Side-chain edits in a minibinder against an RNA 2',3'-cyclic phosphodiesterase

The surface covered by the binder was a patch of strands and loops, mixing basic, aromatic and aliphatic side chains, on an RNA 2',3'-cyclic phosphodiesterase from Methanobacteriaceae. The starting binder had 68 residues and three helices, the first of which lay across this patch. All structures and changes in binding came from computation, and none was measured.

Target sequence: MRTFLAADIDKSLNAGIVDVQEKLKSVEAPVKFVESENLHFTLKFFGDISKDKINEISSVTEEKLKNHDPFSISIEGMGVFPSLRYIRVLWIGTKDTDSFSSMQKDLDDEFIKMGFSKERSYLPHLTIGRLKGSANKELLVEKIEELKEVKIGNMKIDQLVLKKSELTPEGPIYTNLEVFKL

Starting binder sequence: DPNEVFDLSNVQADEMSDILIEDLWDKMPSGSERDRAVEALKRKLSSMTKDELRRYLNEHIPEELRKQ

Predicted structure:
């Protein structure tokens, strides 16, 4: 089953994130926006894995998180992947991320021992939409630049969630498998 | 990677595979031929490591976008 480890977005931030999505929507570019209940930071994508591997990941995650206290991050800054020349993912960035990066790295060090590839970066981003075509792309780029310094707010990271992902033409469907408290 | 056109360091593996699948959905009209092609691509991508996915995505970015 297609499995990933995430931190869900605090519901108190939904209004600010939706405000950004509505500003982007006004451009009428073909963006499919992420529904509020699906907003998250991804720490690791494991791919299609067995139930035994899920149990192994769960045990390692629970144990490693004993070394990390809850912390806060700032959610701010508009960006895209791969680039403004080829937009596929629209995201909001983060600040004050040293604790998040330390936690994610400590987890990734254990996941590498299980045979997973090392992450190249431990900086979280919040995917808010995906571009499905090129209509009004220049206007979309202008709106993204206007939002470049947007500030959403701060949130506390006090739990992680192991999730199942099912990709459909209408977008991903997420199911929670396990919750881990910091 | 010296052959990488874009910095994909912060892109997750599911985001890379989703980009590739969504591009295929956009290129083909809906129907059974598209459904079979999408399933075949999903199986191919599911066997790739994150580094293989990153390389594959870079190779499939349109040539004209690389020159901008």
């Amino acid at each position: 089953m297609r499995t990933f480890l995430a931190a869900d977005i605090d519901k108190s931030l939904n209004a600010g994130i939706v405000d950004v999505q509505e500003k982007l929507k006004s451009v009428e570019a073909p963006v499919k926006f992420v529904e509020s209940e699906n907003l998250h930071f991804t720490l690791k994508f494991f791919g299609d894995i067995s139930k035994d591997k899920i149990n192994e990941i769960s045990s390692v995650t629970e144990e490693k998180l004993k070394n990390h206290d809850p912390f806060s991050i700032s959610i701010e800054g508009m960006g895209v992947f791969p680039s403004l020349r080829y937009i596929r993912v629209l995201w909001i960035g983060t600040k004050d991320t040293d604790s998040f990066s330390s936690m994610q790295k400590d987890l990734d060090d254990e996941f590498i021992k299980m045979g997973f590839s090392k992450e190249r970066s431990y900086l979280p981003h919040l995917t808010i939409g995906r571009l499905k075509g090129s209509a009004n792309k220049e206007l979309l780029v202008e709106k993204i630049e206007e939002l470049k310094e947007v500030k959403i707010g701060n949130m506390k990271i006090d739990q992680l969630v192991l999730k199942k992902s099912e990709l459909t033409p209408e977008g991903p469907i997420y199911t929670n498998l396990e919750v881990f408290k910091l | 990677d010296p052959n990488e056109v874009f910095d994909l360091s912060n892109v997750q593996a599911d985001e890379m595979s989703d980009i590739l699948i969504e591009d295929l959905w956009d290129k083909m009209p809906s129907g059974s031929e598209r459904d079979r092609a999408v399933e075949a691509l999903k199986r191919k991508l599911s066997s790739m490591t994150k580094d293989e996915l990153r390389r594959y995505l870079n190779e499939h970015i349109p040539e004209e976008l690389r020159k901008q």

Each candidate was made by editing the running best, initially the starting binder, and was compared with it.

The first candidate was V11E+K42M. Binder V11, in the first helix, had packed against target F81, and K42, in the second, had hydrogen-bonded to the backbone of target L167. The pair was predicted to stabilize the complex and became the running best. E11 lay against target T42 and H125, while M42 only grazed L167. The pose shifted: binder E4 exchanged target R120 for R85 as its salt-bridge partner, and R120 instead engaged binder D7 and the backbone of L8. Glutamate may have suited the polar surroundings of T42 and H125, but neither edit was tested alone.

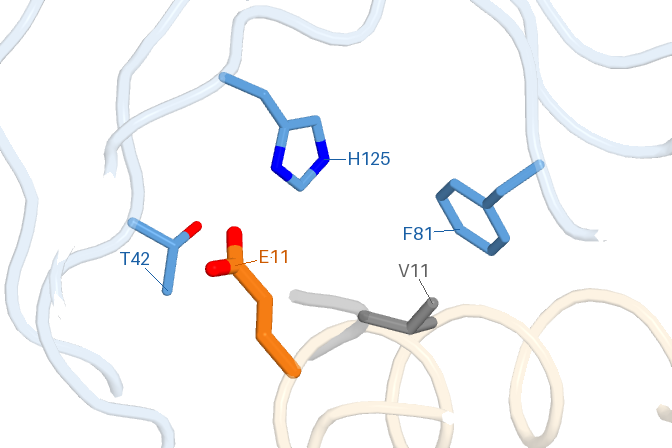
V11E with target T42, F81 and H125, showing the old side chain in gray, the new one in orange and target residues in blue. In every panel, a dashed line is a polar contact in that particular model; the discussion ignores those that don't recur across predictions.

In E4R+S46E, one edit replaced the N-terminal loop glutamate paired with target R85, and the other a second-helix serine with no steady target contact. This candidate ranked far worse, and no reliable binding pose emerged. Arginine could have been repelled by R85, but the new charge at binder position 46, or the combination, could also have been responsible.

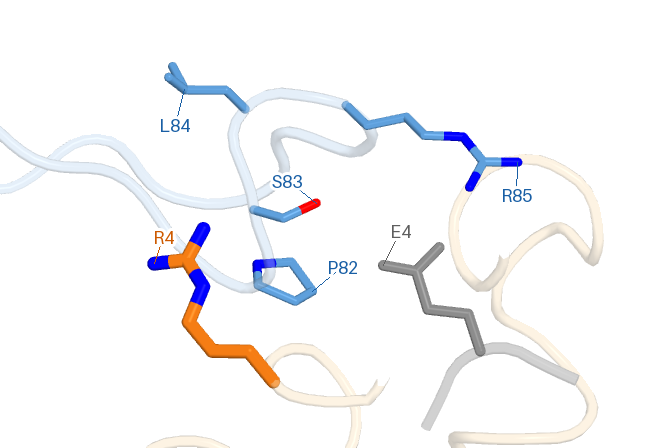
E4R, overlaid on the earlier pose, with target P82, S83, L84 and R85.

Next came D18T+R34F. Binder D18, in the first helix, had formed a salt bridge with target R2 and packed against L167, whereas R34, in the second, had only brushed target P169. The edits were predicted to be severely damaging, leaving the binder's placement uncertain. Loss of the carboxylate facing R2 was a plausible cause, although an effect of the phenylalanine could not be excluded.

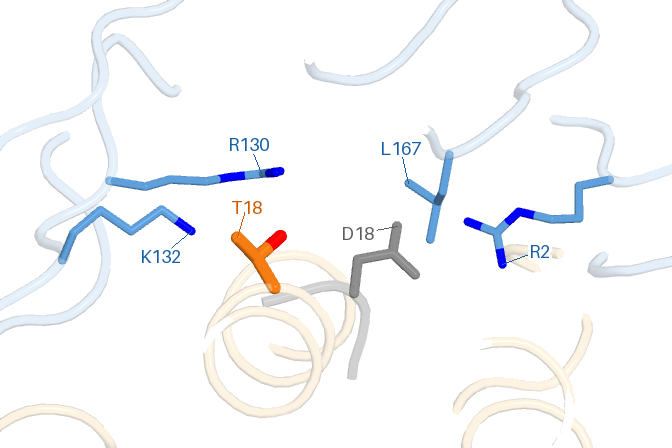
D18T, overlaid on the earlier pose, with target R2, R130, K132 and L167.

R55A removed a third-helix arginine that had made no persistent contact with the target. It ranked better and was carried forward. A55 also stayed clear of the target, although binder M42 now packed against target L167. The contacts offered little explanation; removing a positive charge near a basic surface, or alanine's preference for helices, may have helped.

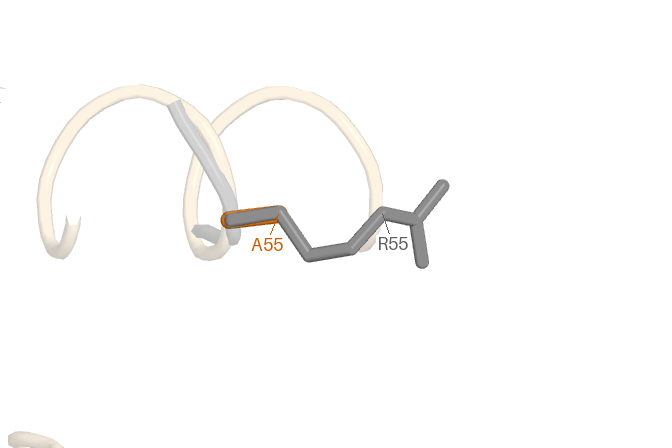
R55A, with no target residue close enough to be drawn.

E22F replaced a first-helix glutamate that had bridged to target R130 and K132. A large destabilization of the complex was predicted, and the variant could not be placed with confidence. Because this edit stood alone, it pointed directly to position 22, where an aromatic ring probably could not stand in for a carboxylate beside these basic side chains.

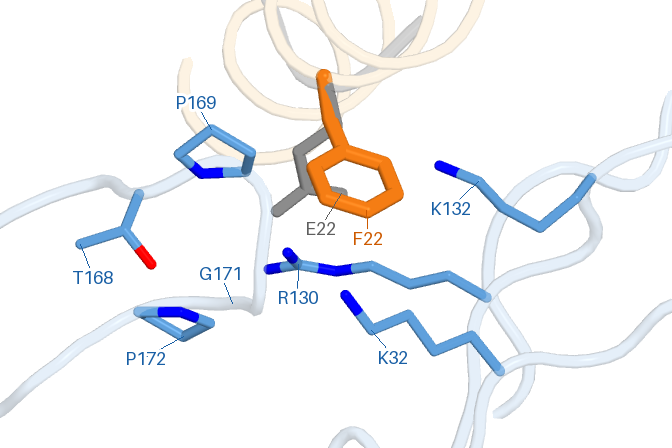
E22F, overlaid on the earlier pose, with target K32, R130, K132, T168, P169, G171 and P172.

K50A shortened a third-helix lysine that had rested against target S117. The candidate ranked far worse and yielded no dependable pose. So modest a contact did not readily explain the size of the effect, and the lysine may also have supported the binder's own structure.

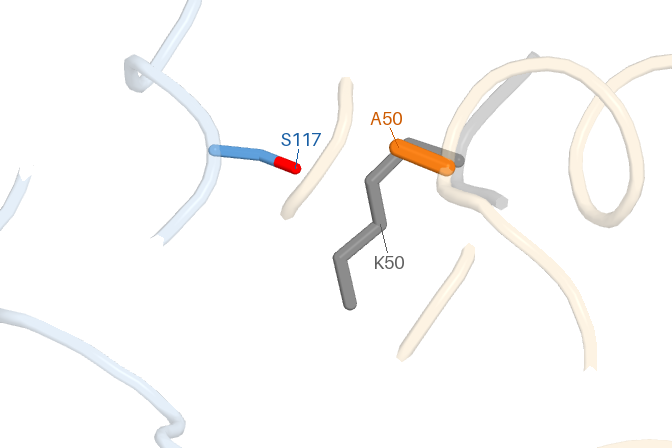
K50A, overlaid on the earlier pose, with target S117.

E4R was then tried alone. In the running best at this stage, binder E4 only skimmed target S83, R85 and Y86. The edit was predicted to be tolerated, with little change in rank, and was not kept. R4 made no steady target contact, suggesting a peripheral position. This shifted suspicion for the E4R+S46E result toward S46E or the pairing, though the two candidates had different backgrounds.

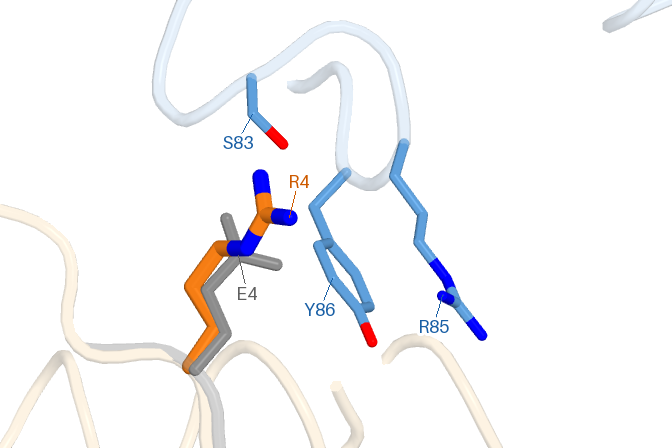
E4R with target S83, R85 and Y86.

A13L+D14E+P62Q changed the first and third helices together. Binder A13 had lacked a steady target contact, D14 had packed against target F45, and P62 had lightly touched target Y86. The combination was predicted to be strongly advantageous and became the running best. E14 kept the F45 contact and reached target R2 to form a salt bridge, while neither L13 nor Q62 engaged the target steadily. Elsewhere, binder L8, E11 and M16 gained contacts with target F81, T42 and Y86, respectively, while F6 left Y86 and E15 left F81 and H125. All three substitutions could have favored helix formation, and the longer acid added reach, but no single edit could be credited.

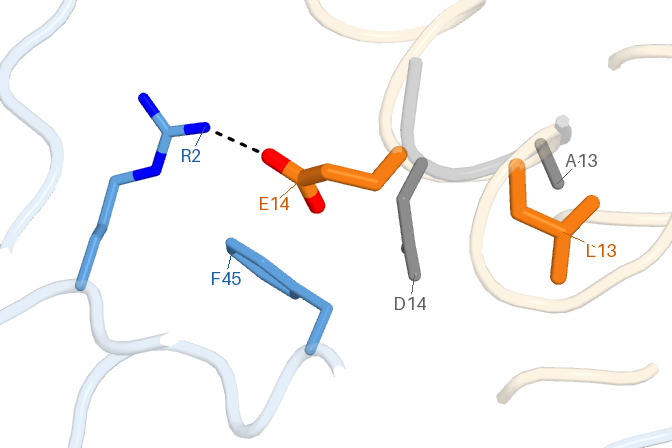
D14E and A13L with target R2 and F45.

E14L+D26N+I61V altered the binder glutamate contacting target R2 and F45, a first-helix aspartate paired with target K132, and a third-helix isoleucine lying on target P82 and Y86. It ranked worse. L14 and V61 retained the packing, but the bridge to R2 was gone and N26 scarcely reached K132. Removing both acids from a basic surface may have been costly, although the smaller valine could also have contributed.

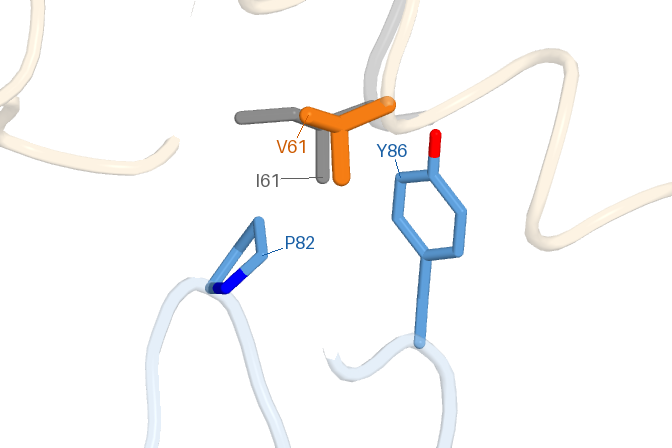
I61V with target P82 and Y86.

In Q12E+E14Q, an amide and an acid traded places along the first helix. Binder Q12 had packed against target F81, and E14 against F45 while pairing with R2. The predicted stability of the complex was essentially unchanged, and the running best stayed. E12 and Q14 preserved the aromatic contacts, but the salt bridge from position 14 disappeared. That bridge thus seemed dispensable, unless the new acid, which preserved the net charge, compensated.

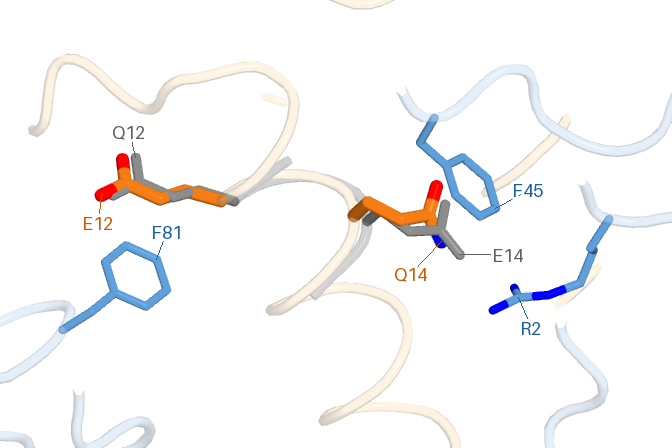
E14Q and Q12E with target R2, F45 and F81.

L8A trimmed an N-terminal loop leucine that had packed against target F81 and hydrogen-bonded through its backbone to target R120. This edit was predicted to destabilize the complex. A8 still touched F81, but the backbone bond was lost, as was the packing of binder M16 on target Y86. The larger side chain probably helped to seat the loop so that its backbone could meet R120.

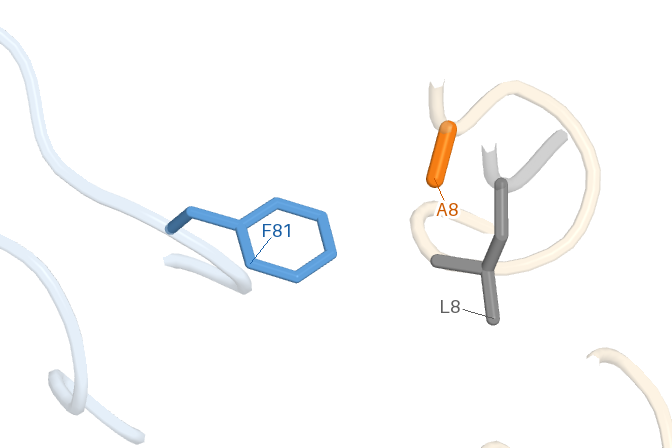
L8A with target F81.

D7E+E15R+D23G involved three binder acids. D7, in the loop, had paired with target R120. In the first helix, E15 had paired with target R130, hydrogen-bonded to T127 and packed against V89, and D23 had paired with target R88. The candidate ranked far worse, with no trustworthy pose. Charge reversal beside R130 was a likely contributor, as was a glycine that removed a carboxylate and could loosen the helix, but the effects were not separated.

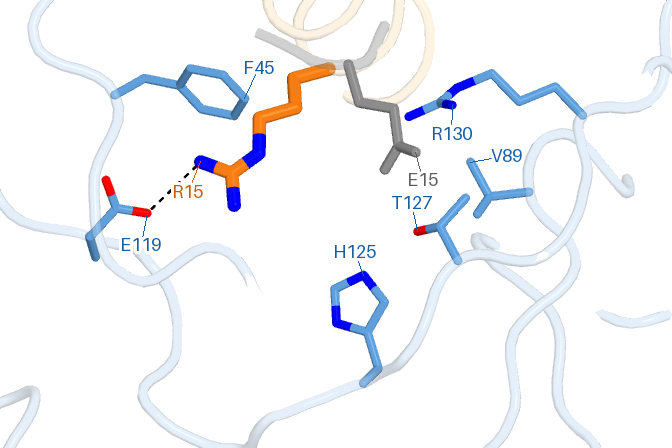
E15R, overlaid on the earlier pose, with target F45, V89, E119, H125, T127 and R130.

I21V took one carbon from a first-helix side chain lying against target L167. It ranked about level with the running best and was not adopted. V21 maintained the contact, so the smaller branched residue apparently sufficed.

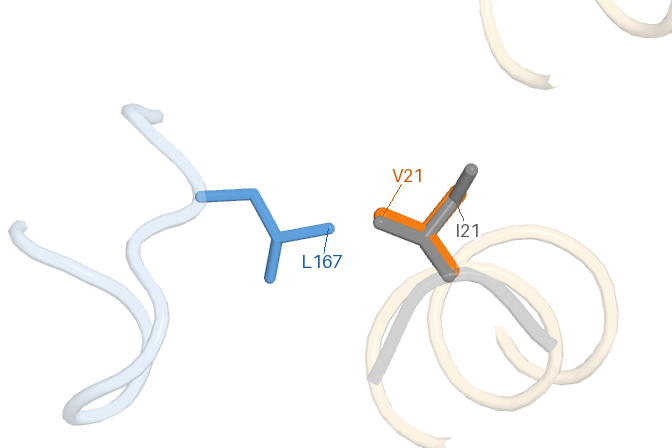
I21V with target L167.

L8V+Q12F changed two binder residues that had both touched target F81, with L8 also making the backbone bond to R120. The pair was predicted to be damaging. V8 stayed on F81, and F12 spread across target F81, W91 and H125, yet the backbone bond and the contact of binder M16 with target Y86 were lost. The resemblance to L8A suggested that shortening the leucine was responsible, although the phenylalanine may have added to the cost.

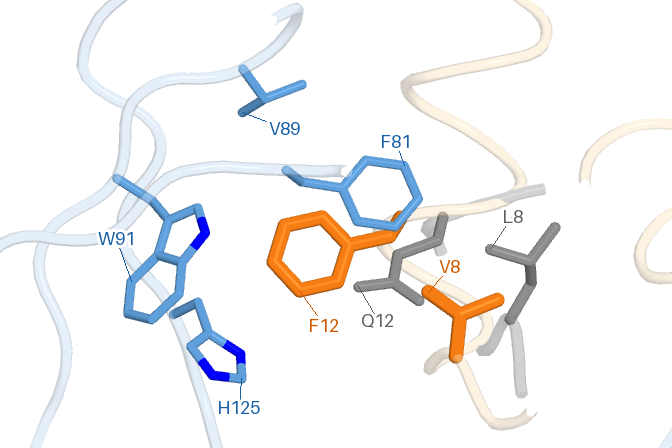
Q12F and L8V with target F81, V89, W91 and H125.

E14D restored the starting aspartate in place of the binder glutamate that had contacted target R2 and F45. The reversion was predicted to be tolerated, with no clear gain or loss, and was not retained. D14 packed against F45 without bridging to R2, and binder E11 lost its hydrogen bond to target T42. Neither interaction therefore appeared essential, and the gain from A13L+D14E+P62Q more likely arose from A13L, P62Q or both, through effects that their contacts did not reveal.

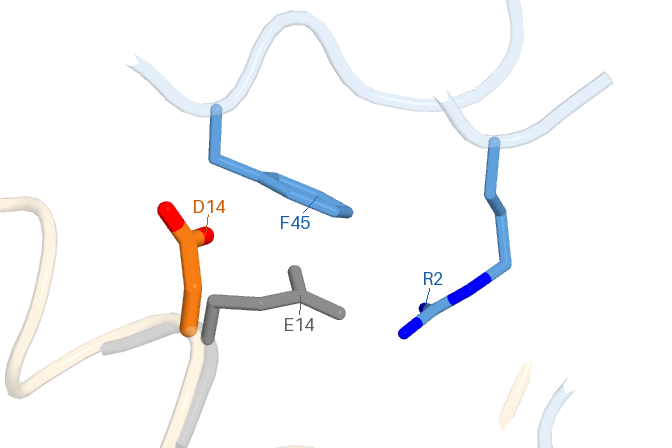
E14D with target R2 and F45.

The best design overall carried V11E+A13L+D14E+K42M+R55A+P62Q. It ranked far better than the starting binder, and its interface was predicted with confidence.

Final binder sequence: DPNEVFDLSNEQLEEMSDILIEDLWDKMPSGSERDRAVEALMRKLSSMTKDELRAYLNEHIQEELRKQ

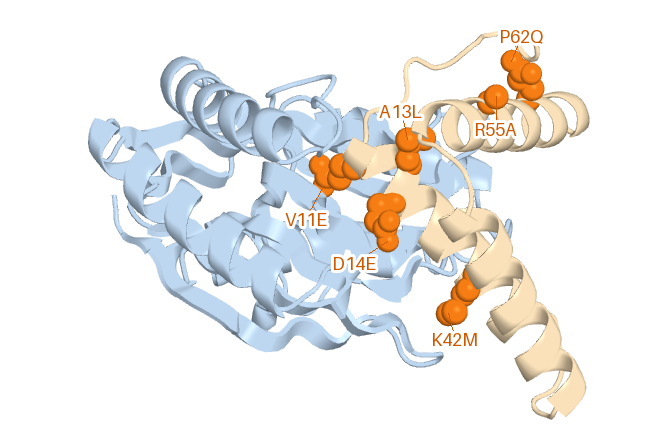
The final complex, with the target in pale blue, the binder in pale orange and side chains that differ from the start as orange spheres.

Taken together, the predictions favored an acidic first helix against this target's basic residues. Binder E22, near target K132 and R130, had the most direct support. Edits made in combination also argued for keeping binder E15, D18, D23 and D26, which faced target R130, R2, R88 and K132, respectively. Binder position 14 accepted glutamate or aspartate against target F45, or glutamine alongside Q12E, and glutamate at position 11 was part of a favorable pair.

The predictions also favored leucine at binder position 8 against target F81, lysine at 50 by target S117, and alanine over arginine at 55. Either isoleucine or valine served at 21 against target L167. Binder M16, W25 and I61 supplied further modelled packing, on target F81, P169 and Y86 among others, though none was tested singly. The changes to avoid were shortening binder L8 or K50, placing an aromatic ring at 22 and, less certainly, neutralizing or reversing the acids at 15, 18, 23 and 26.